# Changing a minibinder against a venom serine protease 34-like protein

The target is a venom serine protease 34-like protein from Obtectomera, and the sequence used may be a single domain of it.

Target sequence: MIFKTLCFLLAVNYGVMQDRNCDFFQNVEPNQIYSVYSPGYPRNYTPGVQCRWYGVCPNGYHCRLDCPDINLPRSNMCSMDRLLISRTGDPQLSSAEYYCGRGTLSVTSVAQRLSIGLSTSSNSTGGRFACELRAQQ

The starting design is an 89-residue minibinder: MEVIKVKVGNGIILKIFLMGKKYSEEEKEELKEKALKAYEEKKEEILKAMDKYDAKDLSAIVAPDGKEFLFLVIDKDKKEPVDYYLVEN

The target's site spans strands and loops. It offers rings (Tyr37, Tyr41, Pro42, Pro68), acids (Asp66, Asp69, Glu132) and arginines (Arg43, Arg74, Arg102, Arg128).

Every structure here is a model, and every verdict on binding is computed from the modelled interface rather than measured. Each trial changes the parent, meaning the best design so far.

## Trial 1: A38V and I61V

The binder's helical Ala38 has no lasting target contact, while Ile61, in strand 3, rests against the target's Tyr41, Pro68 and Asp69. With valine at both positions, predicted binding is reduced.

Val38 stays off the interface, and Val61 reaches only Tyr41. A new salt bridge joins binder Glu80 to target Arg74, but probably cannot offset the packing lost at 61.

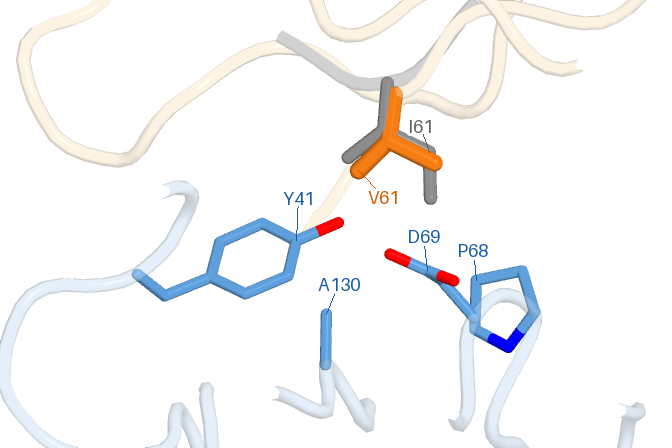
I61V beside target Tyr41, Pro68 and Asp69, with the old side chain gray, the new one orange and target residues blue. These views use one predicted model apiece and draw its polar contacts as dashes; the discussion ignores those that don't recur across predictions.

## Trial 2: E68Y and L72K

The binder's loop residue Glu68 forms a salt bridge with target Arg43, and Leu72, in strand 4, leans on target Asp69. The variant is predicted to bind far worse.

It has no reliable placement on the target, so new contacts cannot be read. Tyrosine gives up the charge pairing, and lysine, though opposite in charge to Asp69, may be costly to bury.

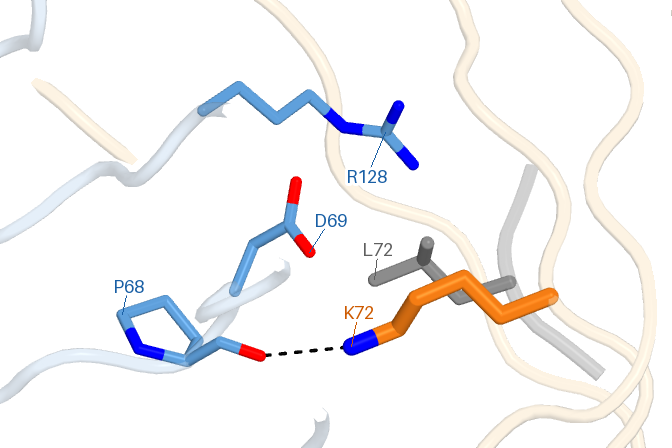
L72K with target Pro68, Asp69 and Arg128.

## Trial 3: V62M and A63K

Binder Val62, in strand 3, grazes target Tyr37, and the neighboring loop residue Ala63 sits against target Pro42. Predicted affinity falls.

Met62 makes no persistent contact. Lys63 lies along Tyr37 and Tyr41 and hydrogen-bonds to the Tyr41 backbone, but binder Pro64 loses both rings. The long lysine may simply displace a better-fitting neighbor.

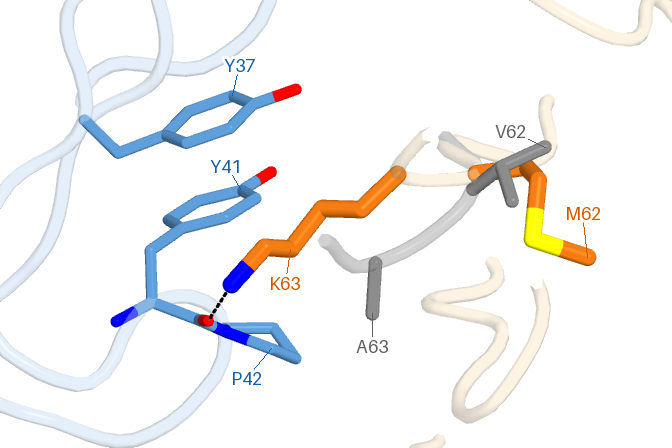
A63K and V62M near target Tyr37, Tyr41 and Pro42.

## Trial 4: M1V and L18Y

The binder's N-terminal Met1 covers target Asp66, Pro68 and Glu132, with a backbone hydrogen bond to Glu132. Leu18, in strand 2, only brushes Glu132. This pair makes a poorer predicted binder.

Val1 keeps everything except Asp66, Tyr18 remains marginal, and binder Met19 gains target Tyr37. These small shifts offer no clear explanation.

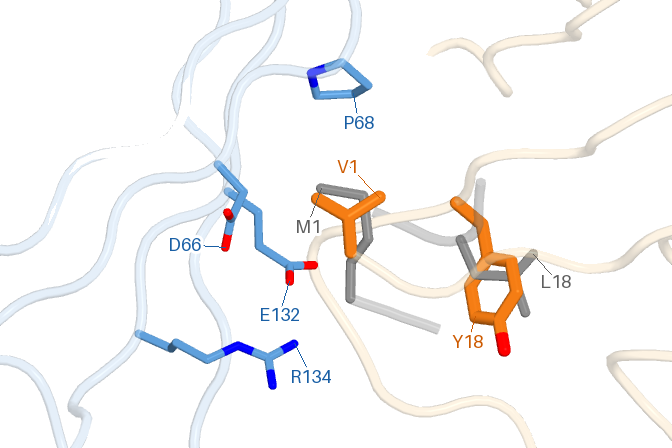
M1V and L18Y with target Asp66, Pro68 and Glu132.

## Trial 5: M1P and L18G

Binder Met1, lying over target Asp66, Pro68 and Glu132, now becomes proline, and Leu18, at the fringe of Glu132, becomes glycine. Predicted binding is improved, and this variant becomes the parent.

Pro1 touches the same residues without the backbone hydrogen bond, and Gly18 stays marginal. No added contact explains the gain. Proline may steady the terminus, or glycine may let the following loop settle.

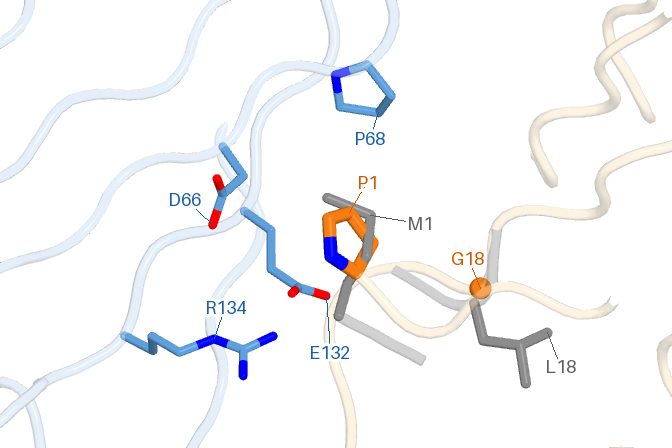
M1P and L18G with target Asp66, Pro68 and Glu132.

## Trial 6: I61V and E68R

Binder Ile61 spans target Tyr41, Pro68 and Asp69, while binder Glu68 pairs with target Arg43. The result is predicted to bind worse than the parent.

Val61 loses Asp69, and Arg68 lies against target Pro42 with no salt bridge. Binder Pro1 also leaves its patch for target Ile33 and Arg134. Both shorter reach and reversed charge plausibly contribute.

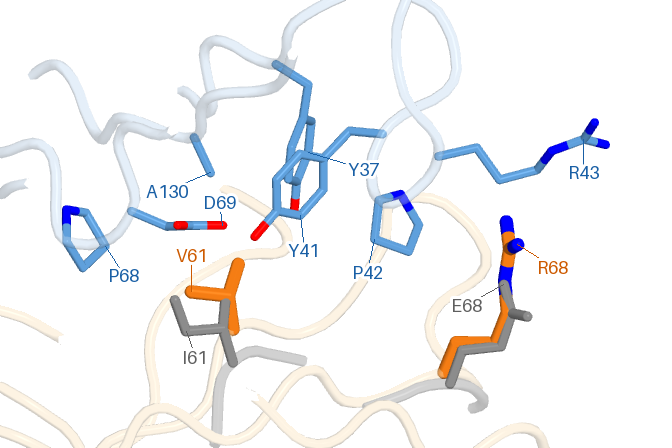
I61V and E68R among target Tyr41, Pro42, Arg43, Pro68 and Asp69.

## Trial 7: M19A and L72R

The binder's loop residue Met19 nestles against target Pro68, Ala130 and Cys131, and Leu72 meets target Asp69. Predicted affinity falls sharply.

The model finds no trustworthy arrangement of the complex. Alanine probably leaves methionine's space unfilled, and arginine again puts a charge at 72. Either could be responsible.

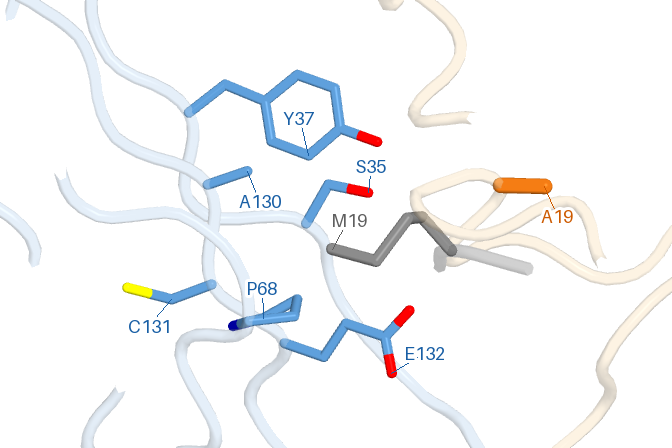
M19A near target Pro68, Ala130 and Cys131.

## Trial 8: K22Q and L86I

Binder Lys22, in a loop, touches target Ile33, and Leu86, in strand 5, lies against target Pro42 and Arg43. The variant is a better predicted binder, so both changes join M1P and L18G in the parent.

Gln22 keeps Ile33 and hydrogen-bonds to the backbone of target Asn31, while Ile86 retains leucine's partners. Target Tyr37 gains a contact with binder Met19 and a hydrogen bond from the Val62 backbone. The added bonds may help, as may isoleucine's preference for strands, but neither change is tested alone.

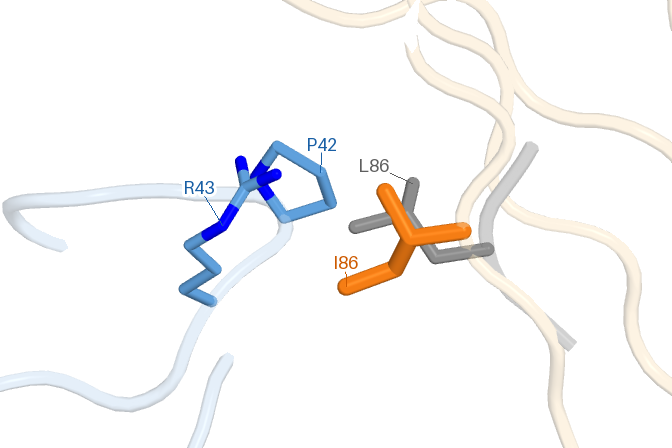
L86I against target Pro42 and Arg43.

## Trial 9: A63T and P81A

Binder Ala63 abuts target Pro42. Pro81, in a binder loop, rests on target Arg102 and makes a backbone hydrogen bond to it. Predicted binding is greatly reduced.

Thr63 still meets Pro42, but Ala81 hardly reaches Arg102, and binder Pro1 loses target Pro68. The proline ring at 81 may hold its loop in position for the hydrogen bond, though threonine's bulk could also hurt.

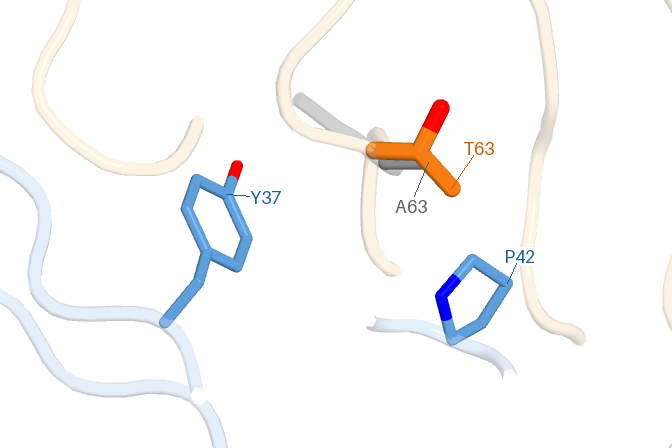
A63T near target Tyr37 and Pro42.

## Trial 10: E68I and Y84H

Binder Glu68 supplies the salt bridge to target Arg43, and Tyr84, in strand 5, lies against target Arg128. This is a much poorer predicted binder.

Its position on the target is uncertain. Isoleucine cannot pair with a charge, and histidine offers arginine a smaller ring, so separate anchors may weaken together.

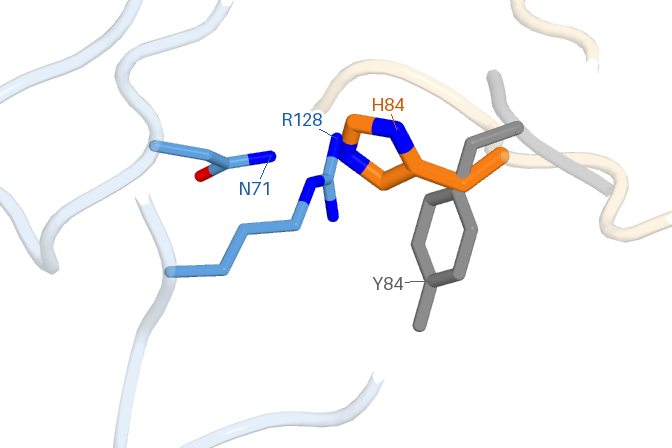
Y84H near target Asn71 and Arg128, with the variant overlaid on the parent's pose.

## Trial 11: M19F and A63L

Binder Met19 fits among target Tyr37, Pro68, Ala130 and Cys131, and Ala63 touches target Pro42. With both enlarged, predicted affinity drops steeply.

The binder shifts. Phe19 only skims target Ile33, Tyr34, Ser35 and Glu132, while Leu63 meets Tyr41 and Pro42. Binder Pro1 moves to other partners, and Gly20 loses its backbone hydrogen bond to Glu132. A rigid ring may not fit where flexible methionine does, and leucine may add crowding.

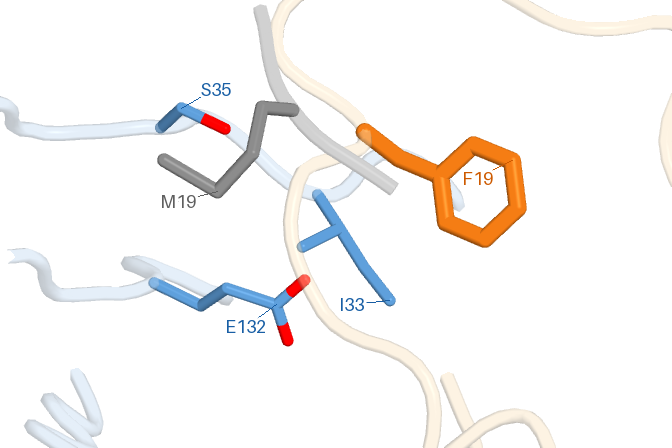
M19F near target Ile33, Ser35 and Glu132, with the parent overlaid on the new pose.

## Trial 12: V62I and E88W

Binder Val62 hydrogen-bonds through its backbone to target Tyr37, whereas Glu88, in a loop near the C-terminus, has no regular partner. The variant is predicted to bind much worse.

Ile62 keeps the bond, and Trp88 stays clear of the target. The contacts leave this large loss unexplained.

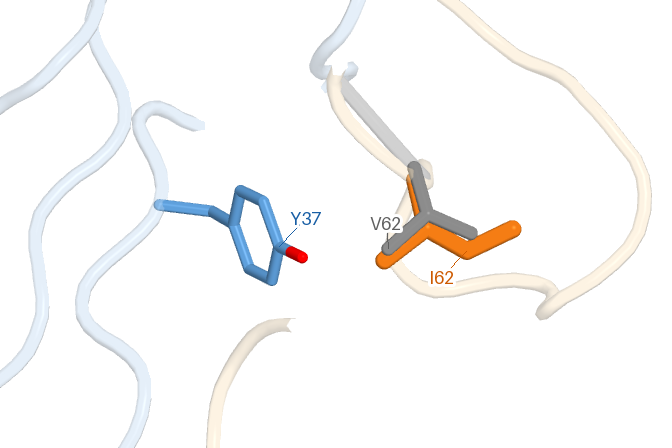
V62I beside target Tyr37.

## Trial 13: Y84F and E88A

Binder Tyr84 sets its ring against target Arg128, and Glu88 has no stable contact. Predicted binding is reduced.

Phe84 still meets Arg128, and Ala88 just grazes target Arg43. No contact is visibly lost, although the tyrosine hydroxyl or the negative charge at 88 might suit this arginine-rich surface.

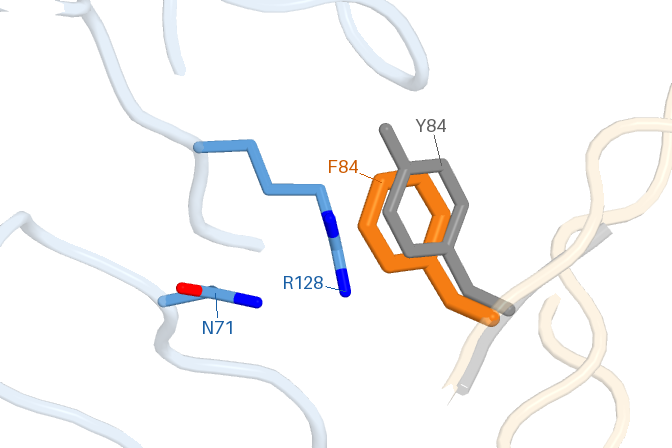
Y84F near target Asn71 and Arg128.

## Trial 14: I61M and P81W

Binder Ile61 contacts target Tyr41, Pro68 and Asp69, and Pro81 holds target Arg102. Predicted affinity falls a long way.

Met61 keeps isoleucine's partners. Trp81 retains Arg102, touches target Asn71, and hydrogen-bonds to Asp69 and the Ile70 backbone. Elsewhere, binder Gln22 loses target Ile33, and Val62 loses its bond to Tyr37. The large ring may gain local contacts at the expense of the overall fit.

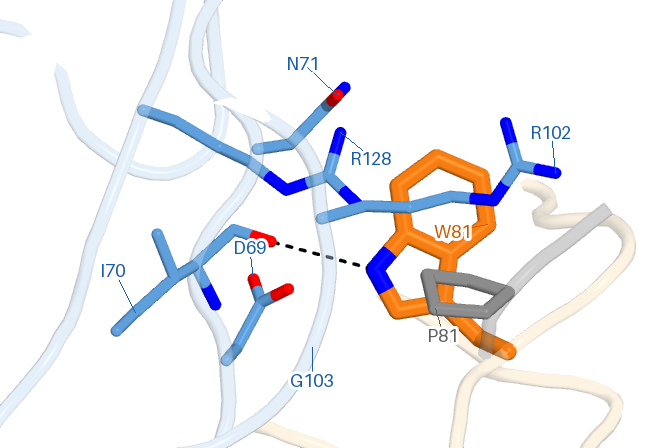
P81W among target Asp69, Ile70, Asn71 and Arg102.

## Trial 15: E80K and Y84F

The binder's loop residue Glu80 forms salt bridges with target Arg74 and Arg102, while Tyr84 meets target Arg128. The pair yields a far poorer predicted binder.

Lys80 puts a positive charge near Arg74, and Phe84 keeps Arg128. Binder Pro1 and Met19 lose target Pro68, and the backbone bond to Glu132 passes from Gly20 to Met19. Y84F accompanies a smaller loss in trial 13, so charge repulsion probably deepens this one.

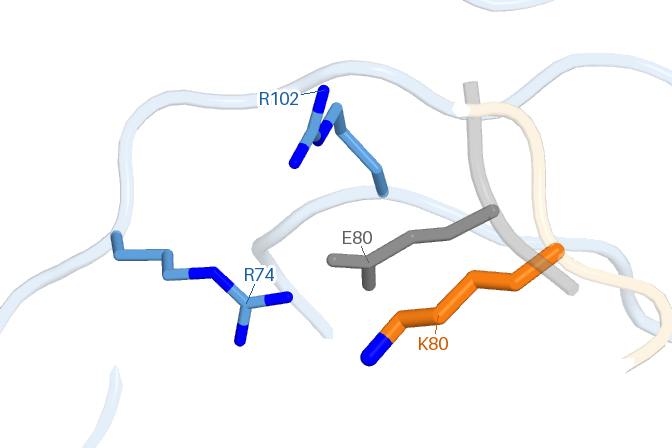
E80K facing target Arg74 and Arg102.

## Trial 16: I61N and E68D

Binder Ile61 sits on target Tyr41, Pro68 and Asp69, and binder Glu68 reaches target Arg43. Predicted binding is strongly reduced.

No dependable bound structure emerges. Polar asparagine likely suits the ring-lined patch poorly, and aspartate, though still negative, may be too short for the salt bridge.

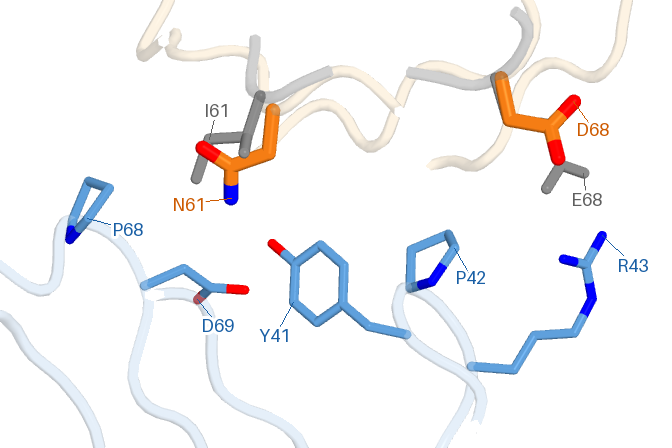
I61N and E68D near target Tyr41, Arg43, Pro68 and Asp69, with the variant overlaid on the parent's pose.

## Trial 17: E68R and L72E

Binder Glu68 pairs with target Arg43, and Leu72 lies against target Asp69. This variant is predicted to bind far worse.

The model cannot place it with confidence. Each new side chain would face a like charge. E68R still permits a defined complex in trial 6, which casts suspicion on Glu72. Since variants with lysine or arginine there also lose out, position 72 probably prefers an uncharged, hydrophobic residue.

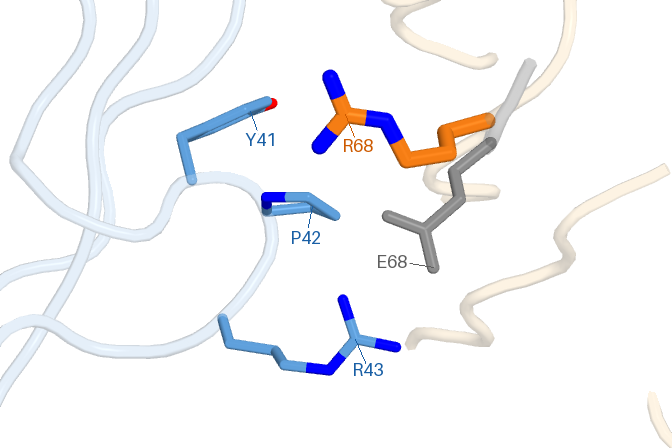
E68R near target Tyr41, Pro42 and Arg43, with the variant overlaid on the parent's pose.

## The best design

The best design comes from trial 8 and carries M1P, L18G, K22Q and L86I. It is predicted to bind far better than the start, with a confidently modelled interface.

Final sequence: PEVIKVKVGNGIILKIFGMGKQYSEEEKEELKEKALKAYEEKKEEILKAMDKYDAKDLSAIVAPDGKEFLFLVIDKDKKEPVDYYIVEN

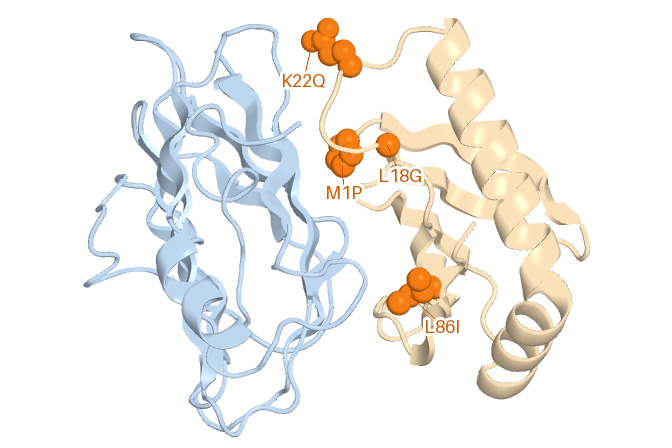
The whole final complex, with the target pale blue, the binder pale orange and side chains that differ from the start as orange spheres.

## What this target wants from a binder

Because all changes come in pairs, preferences at single positions are inferences. The predictions favor a closely fitted hydrophobic center: flexible binder Met19 against target Tyr37, Pro68, Ala130 and Cys131, branched Ile61 against Tyr41 and Pro68, and small Ala63 leaving room for Pro64 on the tyrosines. Binder Phe17 and Leu70 add packing but are untested.

For the target's arginines, the predictions favor glutamates at binder positions 68 and 80, facing Arg43 and the Arg74 and Arg102 pair. Binder Pro81 suits Arg102, Tyr84 suits Arg128, and Ile86 fits against Pro42 and Arg43. Leucine is preferred at 72, despite the nearby target acid. At the edge, Pro1 with Gly18 and a hydrogen-bonding Gln22 belong to the improved designs, while the backbones of Gly20 and Val62 bond to target Glu132 and Tyr37.

The predictions argue against positive charge at 68 or 80, either charge at 72, shorter or polar residues at 61, added bulk at 62 or 63, and replacing Met19 or Pro81. Extra contacts at one position are no guarantee of better predicted binding when others loosen.